The target was a DUF4224 domain-containing protein from Acidobacteriota, or possibly one domain of it.

Target sequence: MPSELTEKKWAVLSERGCEARNLTHEDARYLVHKLGGEGRHGLCIVRNEVAERLTGPVVPADAPSVAAR

Starting minibinder sequence: SREALRGVLNFIRILRRAAELGFPEIIVIAQASLDFLREHRREIGGFERAVSRRYDVLVEYEPESPHSGMLRATLRRRN

Folding the sequences together gives this model.
């Protein structure tokens, strides 16, 4: 059986949408700290299925932000 | 502060949206501080009361440093 520590069932969301999916909990925590230090807002960790229903496709890391308008 | 308020509002928005969709279990985790939780306890309490008709609500805080940690809200739908 898979270990719950290694299950890739978490996603990171921000105010701009889904930042990443299919993360372990540890990787999701790391990403929240990283993006938060970079100034991204509204960061939270949810299950993949919640992210899929609430947001669109994963936003590419190099995509222009909404503020770029 | 405005940044802290934006975080609370987004945290609550995600929980409300997922609850409206009827997920049997909703877990949302966000970075927070004890000062943040104290400052916004009314907003959090209001939300907990609003969803408690359909969900059992558990809110936990796990410190990561003296000044910050992770807030975890777990909502489990009642039968």
């Amino acid at each position: 059986m898979p270990s719950e520590l290694t299950e890739k069932k978490w996603a990171v969301l921000s105010e701009r949408g889904c930042e990443a999916r299919n993360l372990t909990h540890e990787d999701a925590r790391y990403l929240v700290h990283k993006l938060g230090g970079e100034g991204r807002h509204g960061l939270c960790i949810v299950r993949n299925e919640v992210a899929e229903r609430l947001t669109g496709p994963v936003v590419p890391a190099d995509a222009p932000s909404v503020a770029a308008r | 502060s405005r940044e802290a308020l934006r975080g609370v509002l987004n945290f609550i928005r995600i929980l409300r949206r997922a609850a409206e969709l009827g997920f049997p279990e909703i877990i949302v985790i966000a970075q927070a501080s004890l000062d943040f939780l104290r400052e916004h306890r009314r907003e959090i309490g209001g939300f907990e009361r609003a969803v408690s008709r359909r969900y059992d609500v558990l809110v936990e805080y796990e410190p990561e440093s003296p000044h910050s940690g992770m807030l975890r809200a777990t909502l489990r739908r009642r039968n």

All structures and outcomes described here are computed predictions rather than laboratory measurements.

The first mutant carried V28Q, in the binder's first strand, where valine packed against the target's Cys44 and Val46. Predicted affinity fell steeply relative to the parent (the best design so far, here the starting one). No reliable binding pose emerged, perhaps because a longer, polar side chain suited this nonpolar patch poorly.

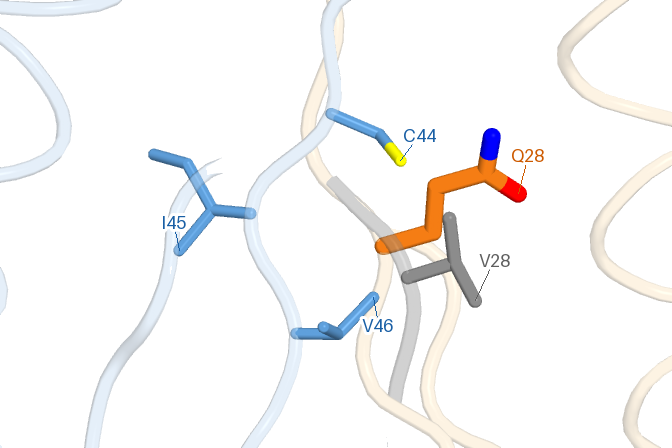
V28Q beside the target's Cys44, Ile45 and Val46, with the old side chain gray, the new one orange and target residues blue. The close-ups each come from a single predicted structure, whose polar contacts are dashed; a bond that most other predictions lack is treated as absent in the text.

The second mutant combined R6N and I14W in the first helix with Q31M in the first strand. Arg6 had formed a salt bridge with the target's Glu15 and touched His41, Ile14 had packed on its Leu13 and Leu54, and Gln31 had hydrogen-bonded to its His33. Predicted binding was greatly reduced. Trp14 additionally reached the target's Cys44 and Thr55, and Met31 lay against its Val32 and His33, but Asn6 made no stable contact. The added packing may not have repaid the lost polar interactions.

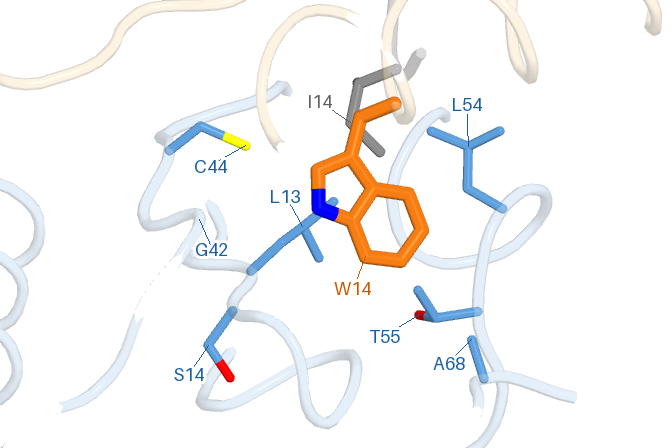
I14W among target residues including Leu13, Cys44, Leu54 and Thr55.

Next came E3H, R6Q and F23R. Glu3, like Arg6, lay against the target's His41, while Phe23, in a loop, rested on its Glu49, Val50 and Arg53. The result was a large predicted loss, with no dependable pose. Glutamine could not preserve the salt bridge, and Arg23 may have been repelled by the target's Arg53.

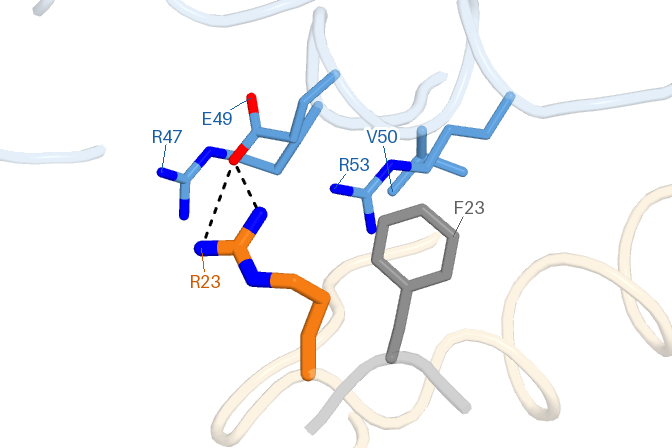
F23R near the target's Arg47, Glu49, Val50 and Arg53.

R6K, N10L and A18P all altered the first helix. Besides Arg6, they replaced Asn10, which hydrogen-bonded to the backbone of the target's Gly42, and Ala18, which grazed its Val50 and Leu54. The combination was predicted to be strongly deleterious, and the binder could not be placed with confidence. Lysine kept the charge, but leucine's side chain cannot hydrogen-bond and proline may have distorted the helix.

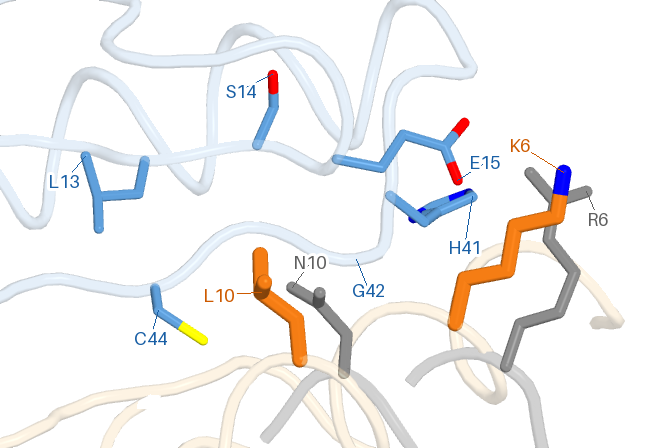
N10L and R6K near the target's Glu15, His41 and Gly42.

F23P, I27D and M70R replaced the loop phenylalanine, a first-strand isoleucine packed on the target's Trp10, and a third-strand methionine that lightly touched its Arg29, His33 and Ile45. Predicted affinity dropped sharply, leaving no trustworthy pose. Losing the aromatic ring, setting a carboxylate against tryptophan and bringing two arginines together were all plausible causes.

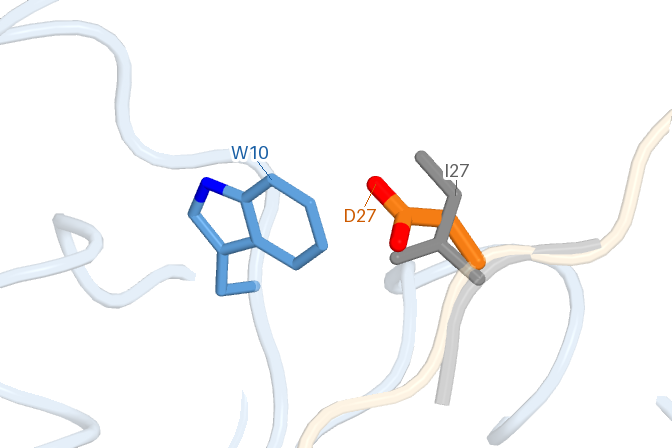
I27D beside the target's Trp10, with the mutant overlaid on the parent's pose.

I27L and M70G revisited two of those sites, together with E64L in the second strand, where glutamate formed a salt bridge with the target's Arg29 and a hydrogen bond with His33. Predicted binding was much reduced, and the pose was uncertain. Leucine could make neither of glutamate's bonds, and glycine may have loosened the third strand, so the conservative I27L could not be judged separately.

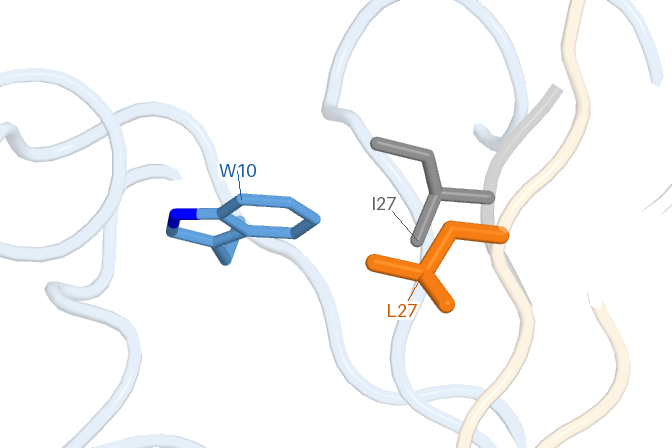
I27L beside the target's Trp10.

I29Y changed a first-strand residue that packed on the target's His25 and Ile45 and paired with Ile45 through a backbone hydrogen bond. It was predicted to be neutral and was not retained. Tyrosine kept these contacts and also reached the target's Trp10. The site apparently had room for a ring, and backbone pairing does not require a particular side chain.

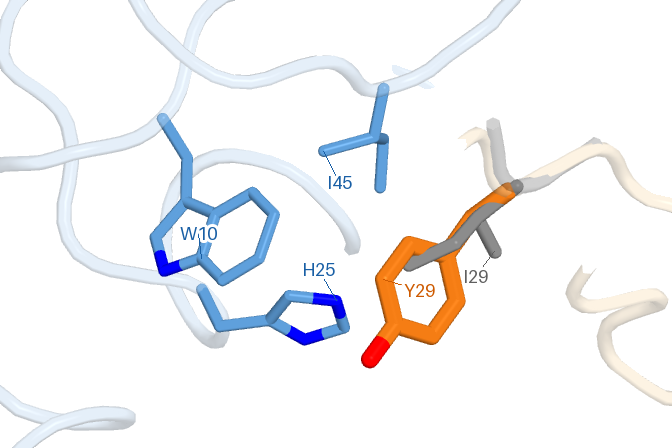
I29Y among the target's Trp10, His25 and Ile45.

A18L, L21T and F23K altered the end of the first helix and the following loop, where Ala18 skimmed the target's Val50 and Leu54, and Leu21 and Phe23 both leaned on its Arg53. A large predicted loss followed, without a credible pose. Leucine may have crowded position 18, while threonine and lysine probably covered the target's helix less well.

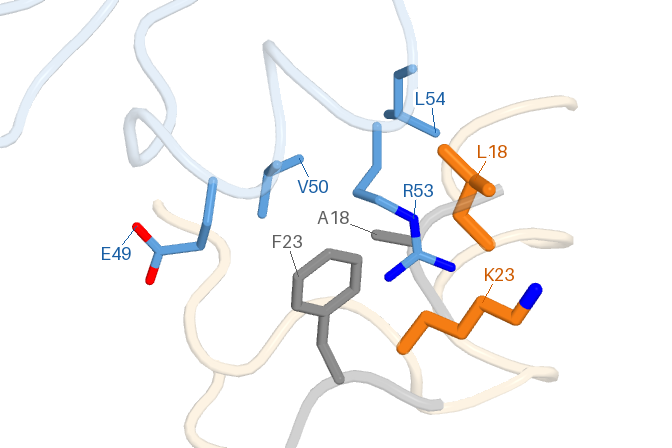
F23K and A18L, overlaid on the parent's pose, near the target's Glu49, Val50, Arg53 and Leu54.

L21M and F23Y changed the same two neighbors of the target's Arg53, accompanied by A30G, which removed a first-strand methyl group packed on its Cys44. Predicted affinity fell heavily, and no pose was well supported. Although each change was chemically modest, glycine may have destabilized the strand, or tyrosine's hydroxyl may have fitted poorly.

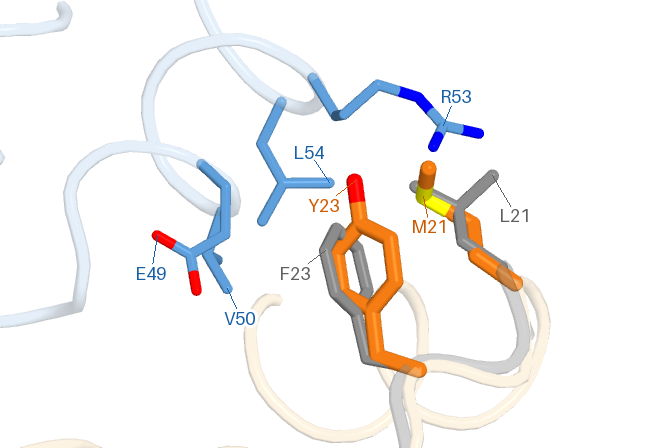
F23Y and L21M, overlaid on the parent's pose, near the target's Glu49, Val50, Arg53 and Leu54.

R17F, A18Y and V28W introduced aromatic rings where Arg17 and Ala18 met the target's Leu54 and Val28 met its Cys44 and Val46. They were predicted to be highly deleterious, and the complex could not be modelled reliably. The rings may have been too bulky for the spaces alanine and valine had occupied.

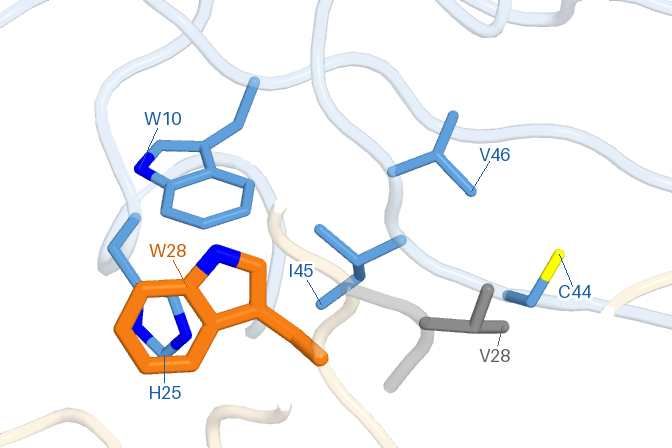
V28W, overlaid on the parent's pose, near the target's Cys44, Ile45 and Val46.

I29Y then reappeared with N10K and E64K, which replaced the binder's polar links to the target's Gly42, Arg29 and His33. Predicted binding was reduced. Tyr29 packed as it had alone, Lys10 touched the target's Gly42 without hydrogen bonding, and Lys64 made no lasting contact. The binder's Arg6 salt bridge and Ile27 packing also disappeared. Since I29Y alone had been neutral, one or both lysines were the likelier cause.

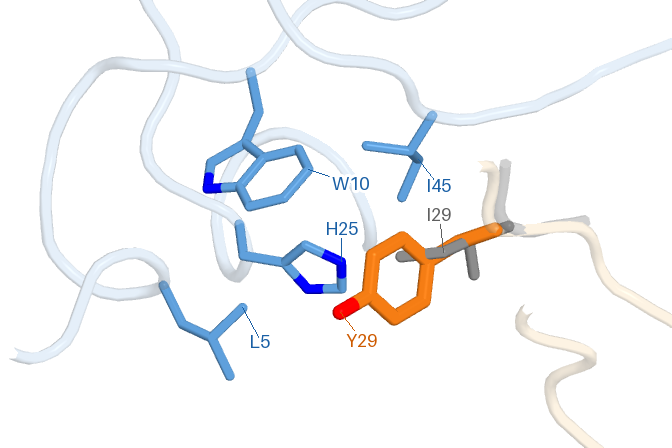
I29Y near the target's Leu5, Trp10, His25 and Ile45.

M70W enlarged the third-strand methionine that only brushed the target's Arg29, His33 and Ile45. Predicted affinity rose, and this mutant became the parent. Tryptophan packed against the target's Arg29, Val32 and His33, its broad ring probably covering a helical surface that methionine had left underused. The salt bridge to Arg29 passed from the binder's Glu64 to Glu62, and the gain came despite the binder's Arg72 now lying near that like charge.

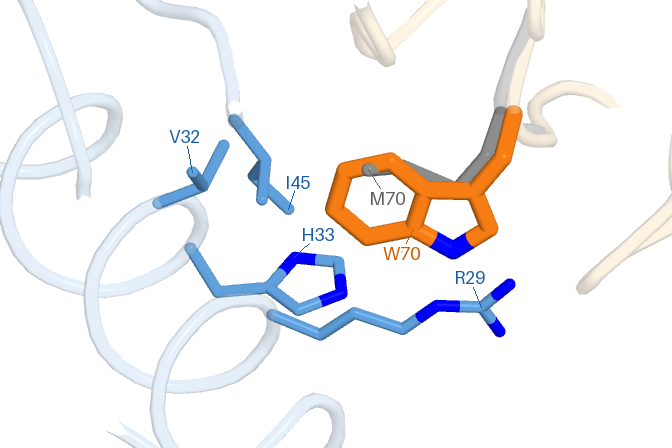
M70W beside the target's Arg29, Val32, His33 and Ile45.

Q31L replaced the first-strand glutamine that hydrogen-bonded to the target's His33. Predicted binding was essentially unchanged, so the parent was kept. Leucine packed on the histidine instead, while the binder's Phe11 and Ile14 reached the target's Cys44 and Trp70 reached its Ile45. Nonpolar contact seemed able to substitute for this hydrogen bond.

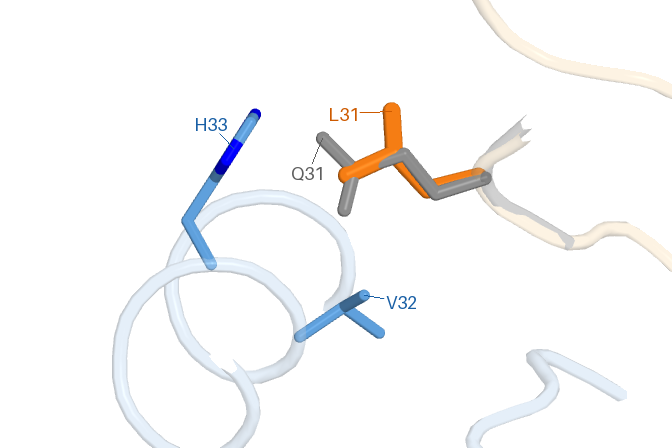
Q31L beside the target's Val32 and His33.

L9R and N10Q in the first helix were combined with L34P in a loop. Neither leucine had a stable target contact, whereas Asn10 bonded to the backbone of the target's Gly42. The result was a predicted gain, and all three mutations were carried forward. Gln10 preserved the hydrogen bond, Arg9 and Pro34 made no steady contact, and a salt bridge between the binder's Glu25 and the target's Arg47 was lost. These contacts did not explain the improvement, and no single mutation could be credited.

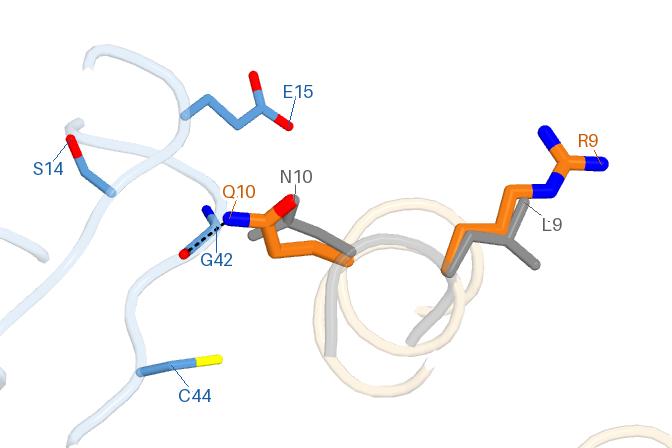
N10Q and L9R near the target's Ser14, Glu15, Gly42 and Cys44.

E3D, F23Y and the reversion W70M altered a faint contact with the target's His41, the loop packing on its Glu49, Val50 and Arg53, and the ring covering its Arg29, Val32 and His33. Predicted affinity fell markedly. Asp3 had no stable partner, Tyr23 only grazed the target's Glu49 and Arg53, and Met70 no longer reached its Val32. The binder's Glu25 and Glu64 regained their salt bridges, but the polar bonds of Arg6 and Gln10 were lost. The reversion probably contributed, given the earlier effect of M70W, and the looser tyrosine may have added to the loss.

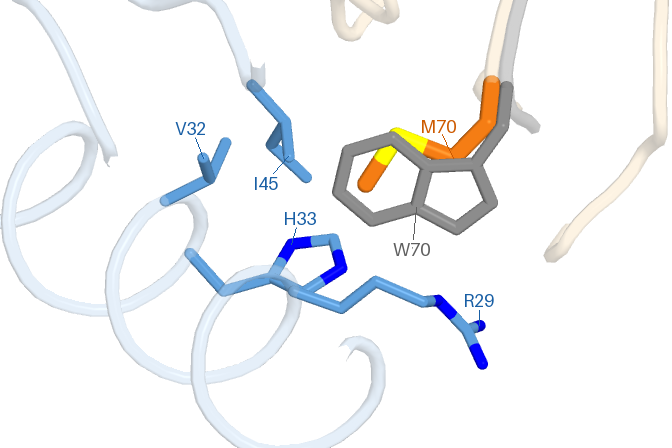
W70M beside the target's Arg29, Val32, His33 and Ile45.

R17I replaced a first-helix arginine that packed on the target's Leu54 and, in this parent, hydrogen-bonded to its backbone. The mutation was predicted to be neutral and was not adopted. Isoleucine kept only the packing, and the binder's Glu25 again paired with the target's Arg47. The arginine's hydrogen bond therefore appeared dispensable.

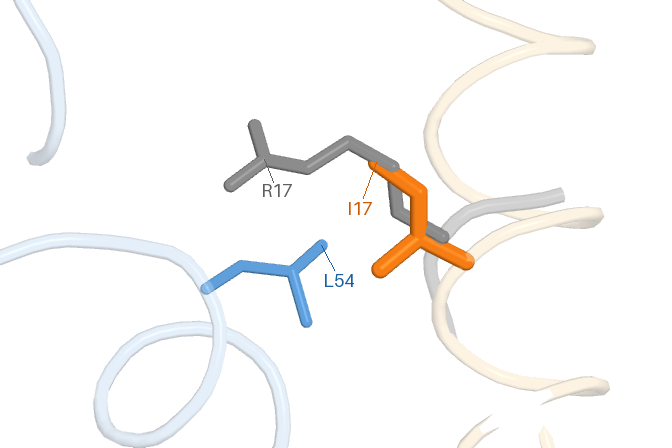
R17I beside the target's Leu54.

V28P returned to the valine packed on the target's Cys44 and Val46. Predicted binding was severely reduced, and the parent stood. Proline made only glancing contact with the target's Ile45 and Val46, while the binder lost its Arg6 salt bridge and the contact of Ile29 with the target's Trp10. Proline probably both filled the site poorly and distorted the pairing strand.

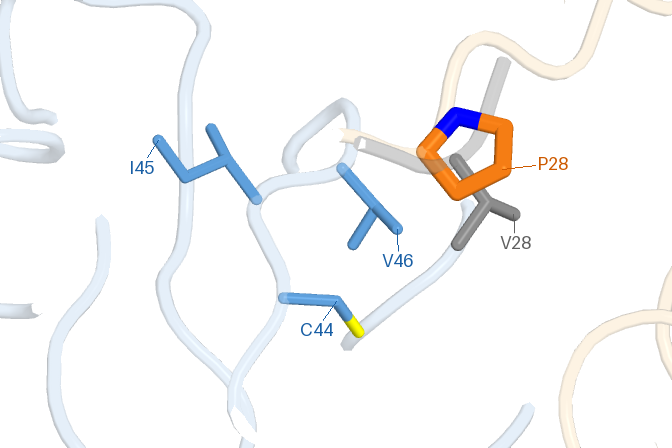
V28P beside the target's Cys44, Ile45 and Val46.

The best design overall carried L9R, N10Q, L34P and M70W, and had a confidently modelled interface and better predicted binding than the starting design.

Final sequence: SREALRGVRQFIRILRRAAELGFPEIIVIAQASPDFLREHRREIGGFERAVSRRYDVLVEYEPESPHSGWLRATLRRRN

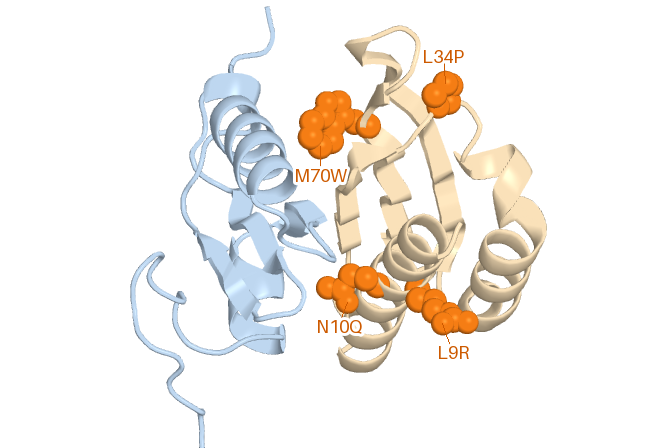
The final complex, with the target pale blue, the binder pale orange and side chains differing from the start as orange spheres.

The predictions favored a binder strand paired with the target's Ile45, with valine at position 28 against its Cys44 and Val46, and isoleucine or tyrosine at 29. The clearest predicted gain from a single mutation came from tryptophan at 70, covering the target's Arg29, Val32 and His33. Binder positions 17 and 31 accepted aliphatic side chains in place of polar ones.

On evidence from combined mutations only, the predictions also favored Phe23 on the target's Val50 and Arg53, Ile14 and Ile27 on its Leu54 and Trp10 respectively, and a small residue at 18. The preferred polar contacts were Arg6 with the target's Glu15, an amide at 10 with its Gly42 backbone, and glutamates near its Arg29 and His33. Glutamine and proline at 28 were the changes most clearly to avoid, while mutants that replaced Arg6, Phe23 or Glu64, or put glycine in a strand, consistently lost predicted affinity.